# Tuning a minibinder against bacterial 3-dehydroquinate dehydratase

The binder covered a mostly helical surface of bacterial 3-dehydroquinate dehydratase: one helix rich in charged residues, a neighbouring helix with exposed nonpolar side chains, and the enzyme's N-terminus. The binder was 64 residues long and met this surface with two helices joined by a loop.

Target sequence: MNENRTIALLHGCNLNLLGERDPEQYGEKKLGELEREFVNAARRGGISCITFQTNHEGELIEKIHELRKRVDGMVINPGAWTHYSYALHDALEMVAAPVVEVHLSDVANRKEEWRRHSVISDVCDLTISGKGMEGYMEALAWLTQRFGTGKADPSLRSG

Starting binder: RRSREEREREEEEFVRESLKRLGEAFKEALEEYEENGPKGPKEFLLELKTLTIIYLTSIANFIQ

This is the structural model for those sequences.
Amino acid sequence: MNENRTIALLHGCNLNLLGERDPEQYGEKKLGELEREFVNAARRGGISCITFQTNHEGELIEKIHELRKRVDGMVINPGAWTHYSYALHDALEMVAAPVVEVHLSDVANRKEEWRRHSVISDVCDLTISGKGMEGYMEALAWLTQRFGTGKADPSLRSG
Amino acid sequence: RRSREEREREEEEFVRESLKRLGEAFKEALEEYEENGPKGPKEFLLELKTLTIIYLTSIANFIQ
Repeated sequence: MNENRTIALLHGCNLNLLGERDPEQYGEKKLGELEREFVNAARRGGISCITFQTNHEGELIEKIHELRKRVDGMVINPGAWTHYSYALHDALEMVAAPVVEVHLSDVANRKEEWRRHSVISDVCDLTISGKGMEGYMEALAWLTQRFGTGKADPSLRSG
Repeated sequence: RRSREEREREEEEFVRESLKRLGEAFKEALEEYEENGPKGPKEFLLELKTLTIIYLTSIANFIQ
């Protein structure tokens, strides 16, 4: 069983208002409902889950620092920080466990060019977008197949 | 040191217990679906699929 395994589910800016945003892009589900469904599925699968959401970039980074060696997997939807936060990129690079980047909207089909780019995807082990709750459930299942593996070590080098 | 028979017995018990827990998880998920109705059939089936993957993965890892 997956006893003693822990997955973090992290949400960034503005996602506290999920369910009050454009439903075509973000759906009608409130963040609490999404988190409850994720946590219940994880618990029914024998996995502990930690949830956290913030509108303060530094708080998200410090939460990642706190968890980086304490979780067996991480699912993150950073909101708009996806598109420009190199500080978040560097924080995620330091996570010792696999990381799945999830977005509710289909970012490839958004009209603003800047929304189609993620500055964190190259330090995440998987990126899922535009699948609503299915994307979060896919992330959960994907991570269970990777328990006990580390994030690819970018250390280097050089000789 | 475990004998082959001891290992096979432990594996059989792990499989049996894991499948029992999957059945309990299905039952709990079904009860929630019936009580709360806001989750549609597709989301309910998605959860069942996810749980199945979790438990089968756990079994495969234990046997290996």

All structures and binding outcomes here came from computation, with none measured at the bench. Each mutant was built from and compared with the current lead, initially the starting design. Mutations always refer to the binder.

## 1. E28W+S58L

Glu28, in the binder's first helix, formed salt bridges with target Arg43 and Arg44. Ser58, in the second helix, hydrogen-bonded to the backbone of target Met1. The mutant was predicted to bind far worse, and no reliable complex emerged. Both mutations replaced a polar partner with a larger hydrophobic group, so either could have been responsible.

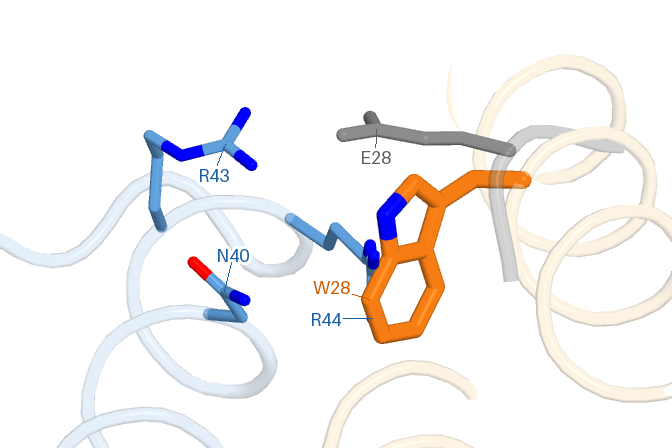
E28W overlaid on the starting pose near target Asn40, Arg43 and Arg44, with the old side chain gray, the new one orange and target residues blue. In every panel, a dashed line is a polar contact in that particular model; the description keeps to bonds found in a majority of the models.

## 2. R21L+Y55A

Arg21, in the first helix, lay against target Met1. Tyr55, in the second, touched target Met1, Arg44 and Gly45 and hydrogen-bonded to the Arg44 backbone. Predicted binding fell sharply, leaving no trustworthy pose. Removing the ring and hydroxyl of such a well-connected tyrosine seemed the likelier cause, though R21L was not tested alone.

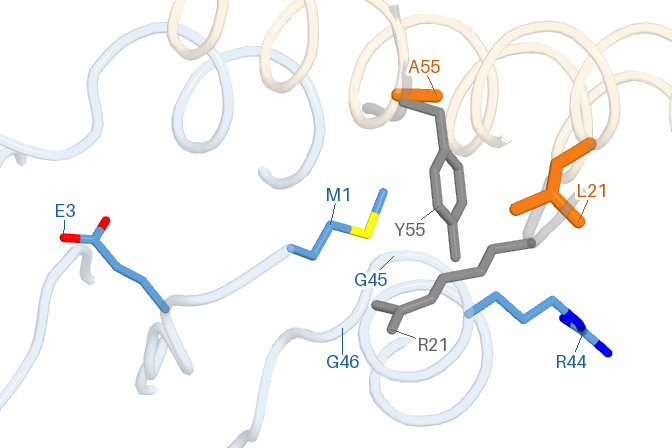
R21L and Y55A beside target Met1, Glu3, Arg44 and Gly45.

## 3. E28K+Y55W

This pair changed the acid facing target Arg43 and Arg44 and the tyrosine bonded to the Arg44 backbone. It was predicted to bind much worse, and its placement was uncertain. Lysine would bring positive charge to the arginines, while tryptophan is bulkier than tyrosine and lacks its hydroxyl. Their effects could not be separated.

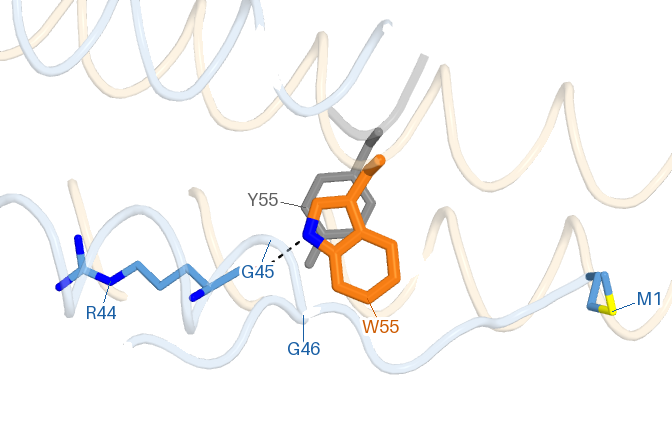
Y55W with target Met1, Arg44, Gly45 and Gly46.

## 4. E32N

Glu32, late in the first helix, made salt bridges with target Arg36 and Arg44. With asparagine there, the design was predicted to bind worse. Asn32 only grazed Arg44, and binder Ala29 lost its contact with that arginine too. A shorter, neutral side chain probably lacked the reach and charge to link the arginines.

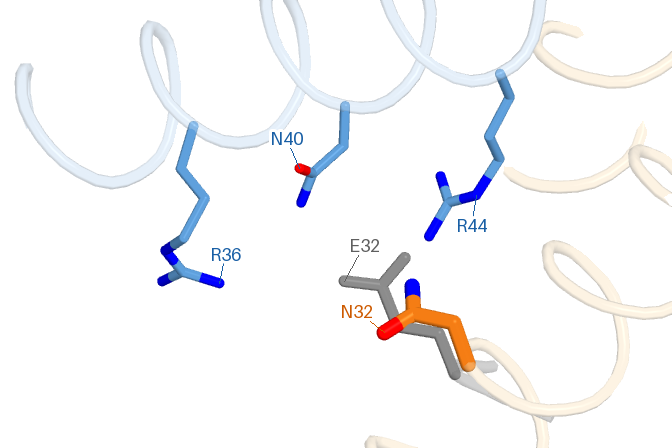
E32N near target Arg36, Asn40 and Arg44.

## 5. F14Y+S18A

Phe14 rested on target Met1, while Ser18, a turn further along the first helix, hardly reached it. The mutant was predicted to bind better and became the current lead. Tyr14 kept the contact, and both Ala18 and binder Glu17 now settled against Met1. Alanine favors helices and suits a methionine neighbour, which may have helped, but this mutant did not isolate either mutation.

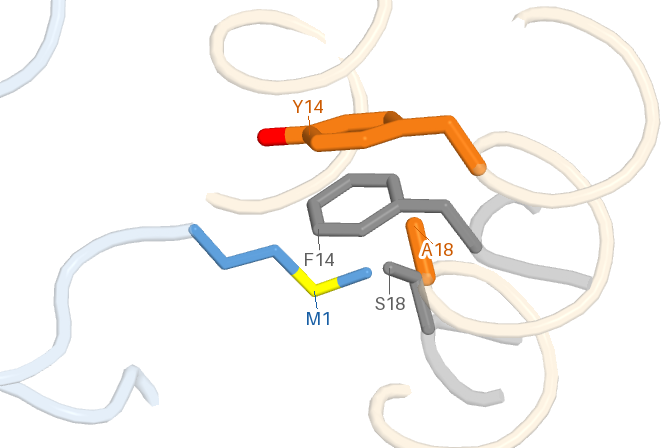
F14Y and S18A around target Met1.

## 6. E28Y

Here only Glu28, the partner of target Arg43 and Arg44, was changed. The prediction was for far worse binding, with no dependable pose. Aromatic rings can stack on arginine, but that evidently did not replace the carboxylate. Together with the tryptophan and lysine mutants, this suggested a need for negative charge.

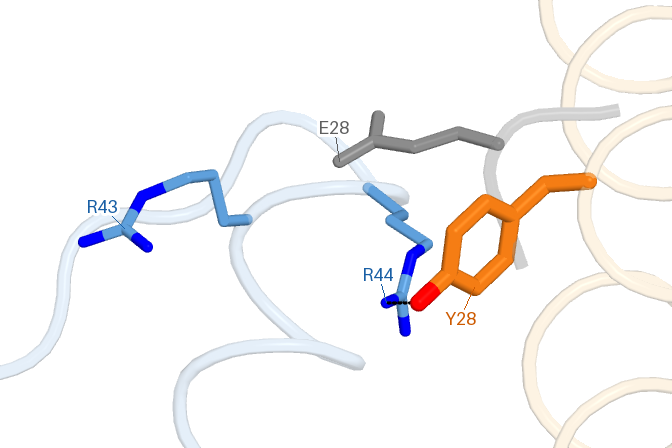
E28Y facing target Arg43 and Arg44.

## 7. T57S

Thr57, in the second helix, touched target Gln145. Serine was predicted to bind about equally well, and the lead stayed unchanged. Ser57 still reached Gln145, although binder Glu47 lost contact with target Ala41. The threonine methyl apparently added little.

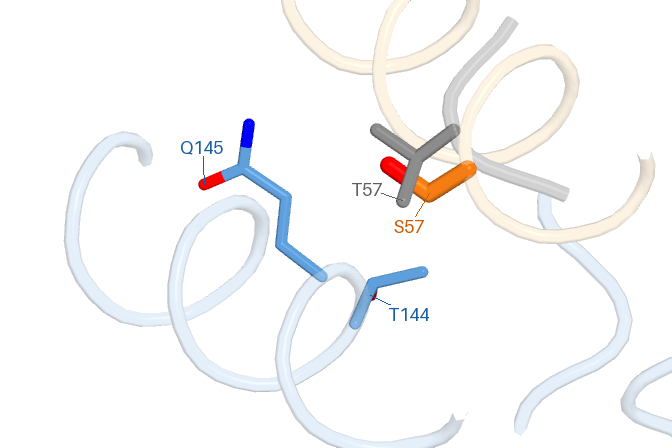
T57S beside target Thr144 and Gln145.

## 8. A29D

Ala29, in the first helix, sat against target Arg44. The aspartate mutant was predicted to bind far worse and could not be placed with confidence. An acid beside an arginine sounds attractive, but this spot may have been too tight for it, with binder Glu28, Glu32 and Glu47 already crowding negative charge around Arg44.

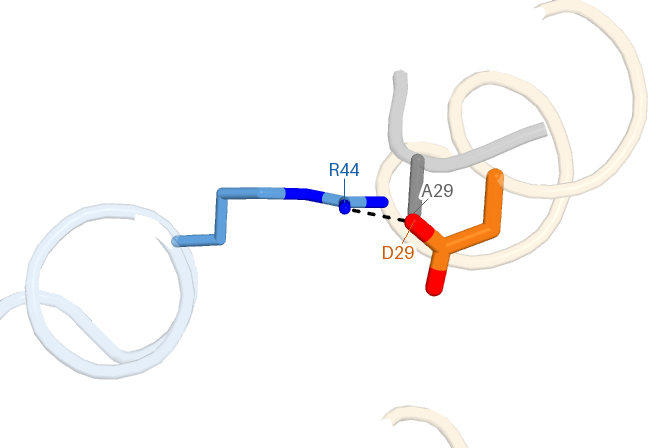
A29D next to target Arg44.

## 9. A29L

The same alanine against target Arg44 became leucine. Binding was predicted to be worse. Leu29 still touched Arg44, but binder Ala25 no longer did, and binder Glu32 lost its salt bridge to target Arg36. Binder Glu47 left target Ala41 and approached the like-charged target Glu37. The extra bulk probably shifted the binder on the target helix.

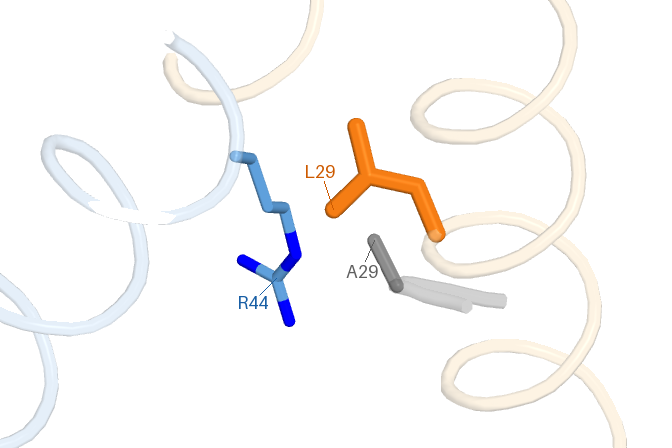
A29L next to target Arg44.

## 10. E43Q+L46M

Early in the second helix, Glu43 paired with target Lys29 while lying near target Glu37, and Leu46 covered target Met133, Glu134 and Met137. This combination was predicted to bind worse. Gln43 touched Met133 but gave up the salt bridge, Met46 kept only Glu134 and Met137, and binder Thr50 lost target Met137. Relief of the repulsion from Glu37 seemingly did not repay these losses.

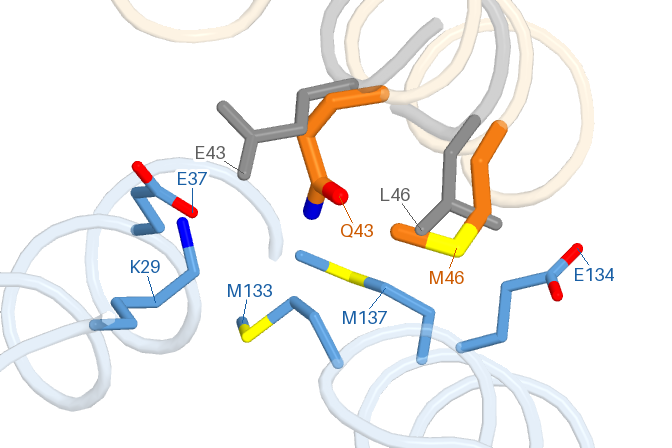
E43Q and L46M with target Lys29, Glu37, Met133, Glu134 and Met137.

## 11. L51F

Leu51, midway along the second helix, leaned on target Arg44. Phenylalanine gave a design predicted to bind worse. The ring kept that contact, and binder Thr50 and Ile54 gained target Ala41 and Ile47, respectively. However, binder Glu32 lost its bridge to target Arg36, and binder Ile53 left target Ala141. The larger side chain likely disturbed the fit on both target helices.

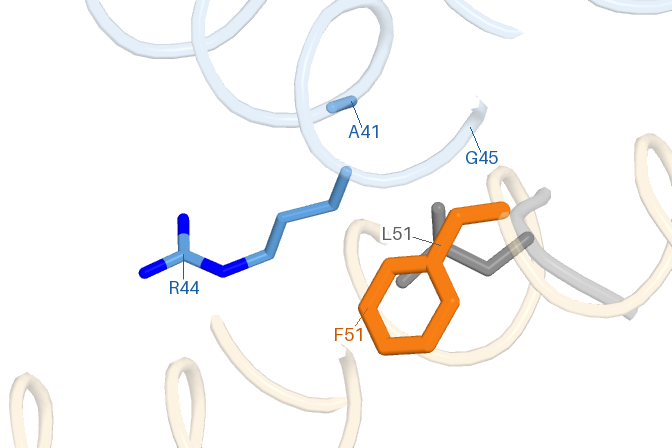
L51F near target Ala41, Arg44 and Gly45.

## 12. Y55E

In the current lead, Tyr55 lay over target Arg44 and Gly45 and hydrogen-bonded to the Arg44 backbone. Glutamate was predicted to bind far worse, with no credible complex. It offers neither a flat ring nor a hydroxyl donor. Alanine and tryptophan had fared similarly in double mutants, consistent with a site that needed tyrosine's particular shape and hydrogen bond.

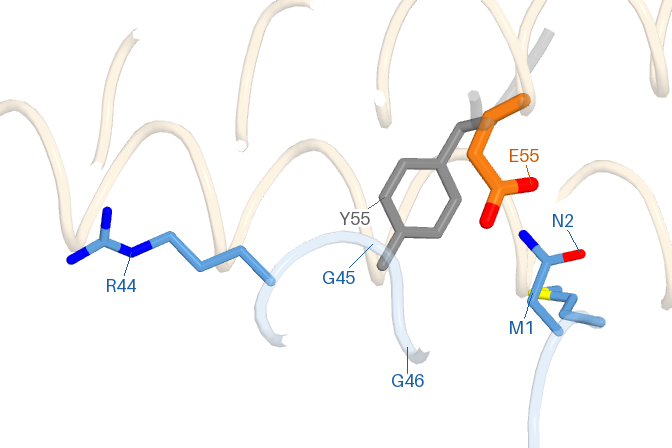
Y55E overlaid on the lead's pose near target Met1, Arg44 and Gly45.

## 13. E28D+T57S

Glu28 bridged target Arg43 and Arg44, and Thr57 met target Gln145. Shortening both left predicted binding essentially unchanged, so neither mutation was carried forward. Asp28 kept the salt bridges, and Ser57 kept its contact. Set against the other substitutions at position 28, this implied that charge mattered more than length.

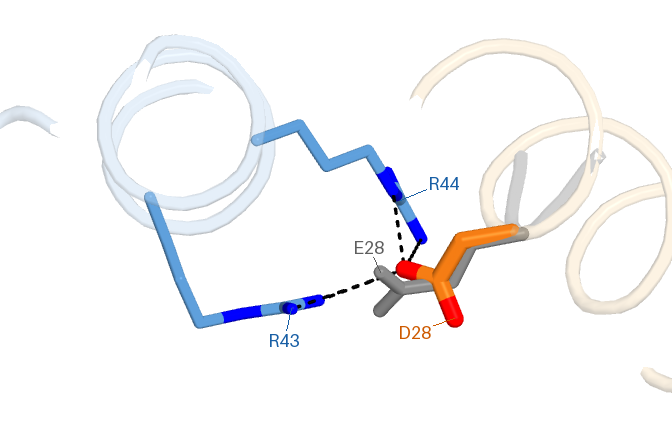
E28D facing target Arg43 and Arg44.

## 14. R4K+Y14F

Arg4, near the binder's N-terminus, had no lasting target contact, while Tyr14 touched target Met1. The mutant was predicted to bind about as well as the lead and was not adopted. Lys4 likewise made no lasting contact, and Phe14 stayed on Met1. The hydroxyl thus looked dispensable, hinting that Ala18 supplied the gain in mutant 5, provided R4K masked nothing.

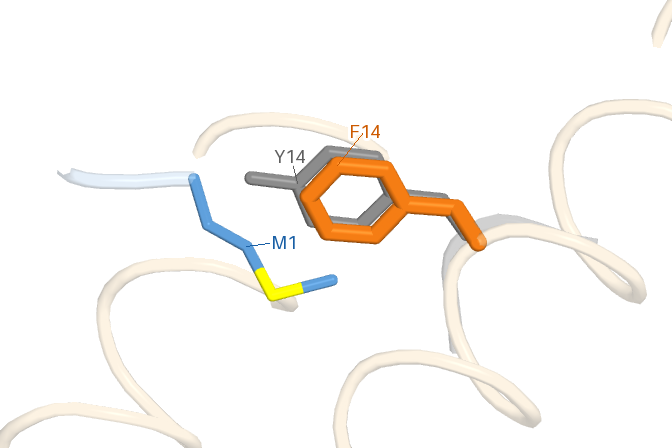
Y14F against target Met1.

## 15. A18E+A29V

These first-helix alanines touched target Met1 and Arg44, respectively. Replacing both was predicted to weaken binding. Glu18 hydrogen-bonded to the Met1 backbone and Val29 still met Arg44, but binder Glu17 lost Met1, binder Arg21 lost a salt bridge to target Glu3, and binder Glu47 lost target Ala41. Either larger residue may have upset a close fit.

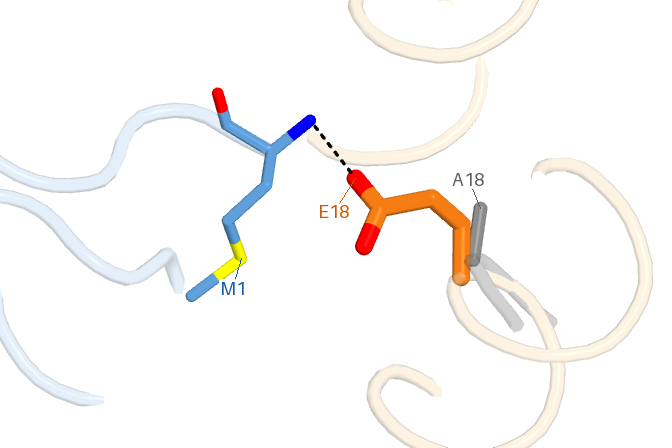
A18E beside target Met1.

## 16. I53M

Ile53, in the second helix, rested on target Ala141. The methionine version was predicted to bind worse. Met53 retained that contact, but binder Thr50 lost target Leu140. A compact, branched side chain may have seated the helix better than a long, flexible one.

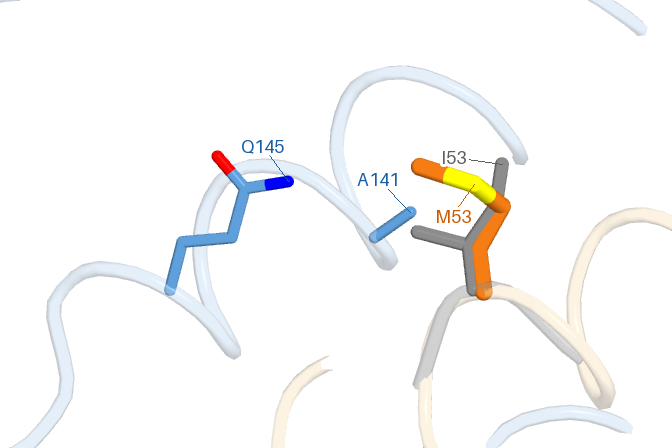
I53M near target Ala141 and Gln145.

## 17. E47I+L51F

Glu47, in the second helix, touched target Ala41 and formed a salt bridge with target Arg44, which Leu51 also contacted. The pair was predicted to bind far worse and yielded no convincing pose. Since L51F alone had cost less, losing the Glu47 charge probably added to the damage.

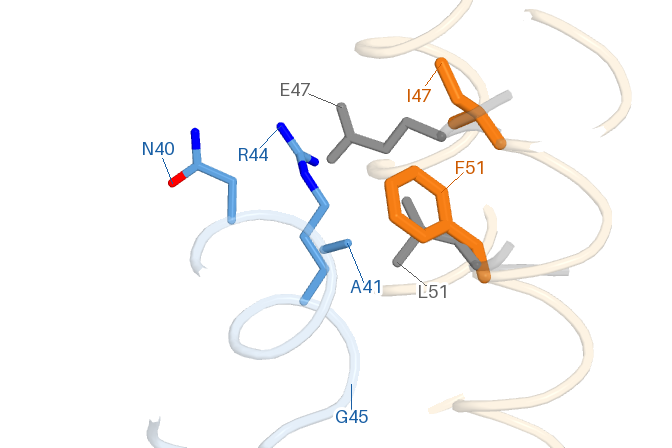
E47I and L51F with target Asn40, Ala41, Arg44 and Gly45.

## 18. Y14H+L51W

Tyr14 lay on target Met1 and Leu51 on target Arg44. This mutant was predicted to bind much worse, and its position on the target was unresolved. Tryptophan may have exaggerated the crowding suspected with Phe51, though the smaller, more polar His14 could also have contributed.

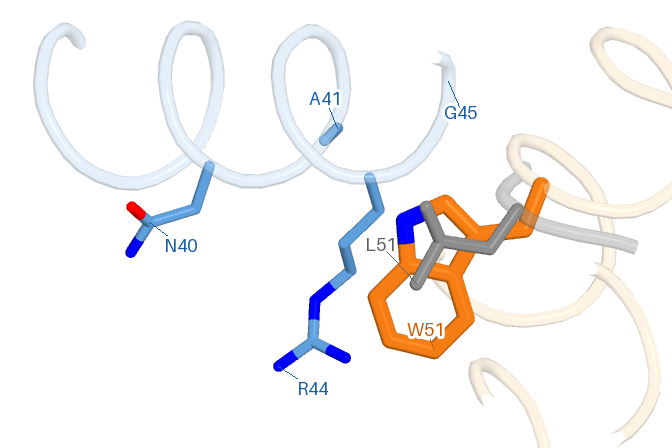
L51W with target Asn40, Ala41, Arg44 and Gly45.

## 19. P38K

Pro38 sat in the loop between the binder's helices, without a persistent target contact. With lysine, the design was predicted to bind better and became the current lead. Lys38 made no persistent contact either, so the contacts did not explain the gain. A change in loop flexibility or overall charge was one possibility.

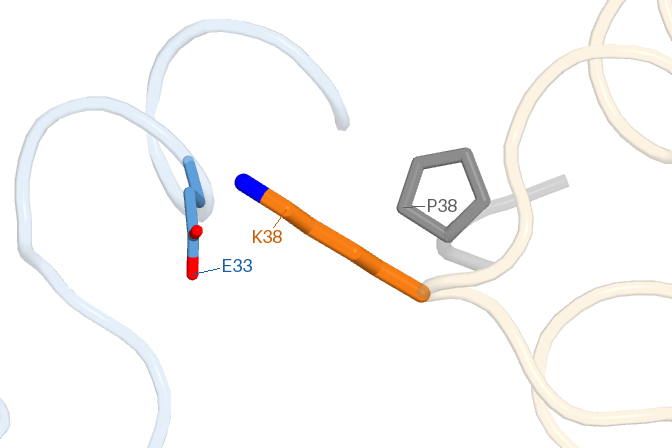
P38K with target Glu33.

## What the predictions favored

The best design was F14Y+S18A+P38K, predicted to bind better than the start and with a confidently modelled interface.

Final binder: RRSREEREREEEEYVREALKRLGEAFKEALEEYEENGKKGPKEFLLELKTLTIIYLTSIANFIQ

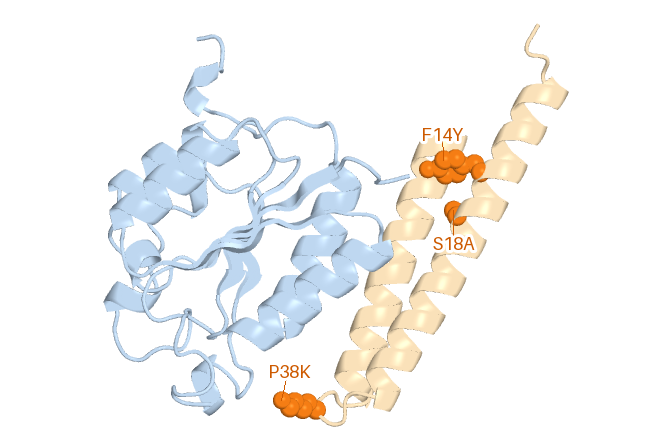
The final complex, with the target pale blue, the binder pale orange and side chains that differ from the start as orange spheres.

Target Arg44 was the centre of the modelled interface. The predictions favored surrounding it with acids at binder positions 28, 32 and 47, the first also reaching target Arg43 and the second target Arg36. Glutamate or aspartate served at 28. Among those acids, the preferred close neighbours of Arg44 were a small Ala29, an aliphatic Leu51 and Tyr55 with its backbone hydrogen bond.

On the other target helix, binder Leu46, Thr50, Ile53 and Ile54 covered the stretch from Met133 to Thr144, and the predictions favored keeping Ile53 and the Glu43 and Leu46 pair. Position 57 accepted threonine or serine. Around target Met1, they favored tyrosine or phenylalanine at 14 together with alanine at 18, and in the binder's loop, lysine over proline at 38.

The changes to avoid, by these predictions, were removing the acids around Arg44, adding another at 29, enlarging positions 29 or 51, and replacing Tyr55.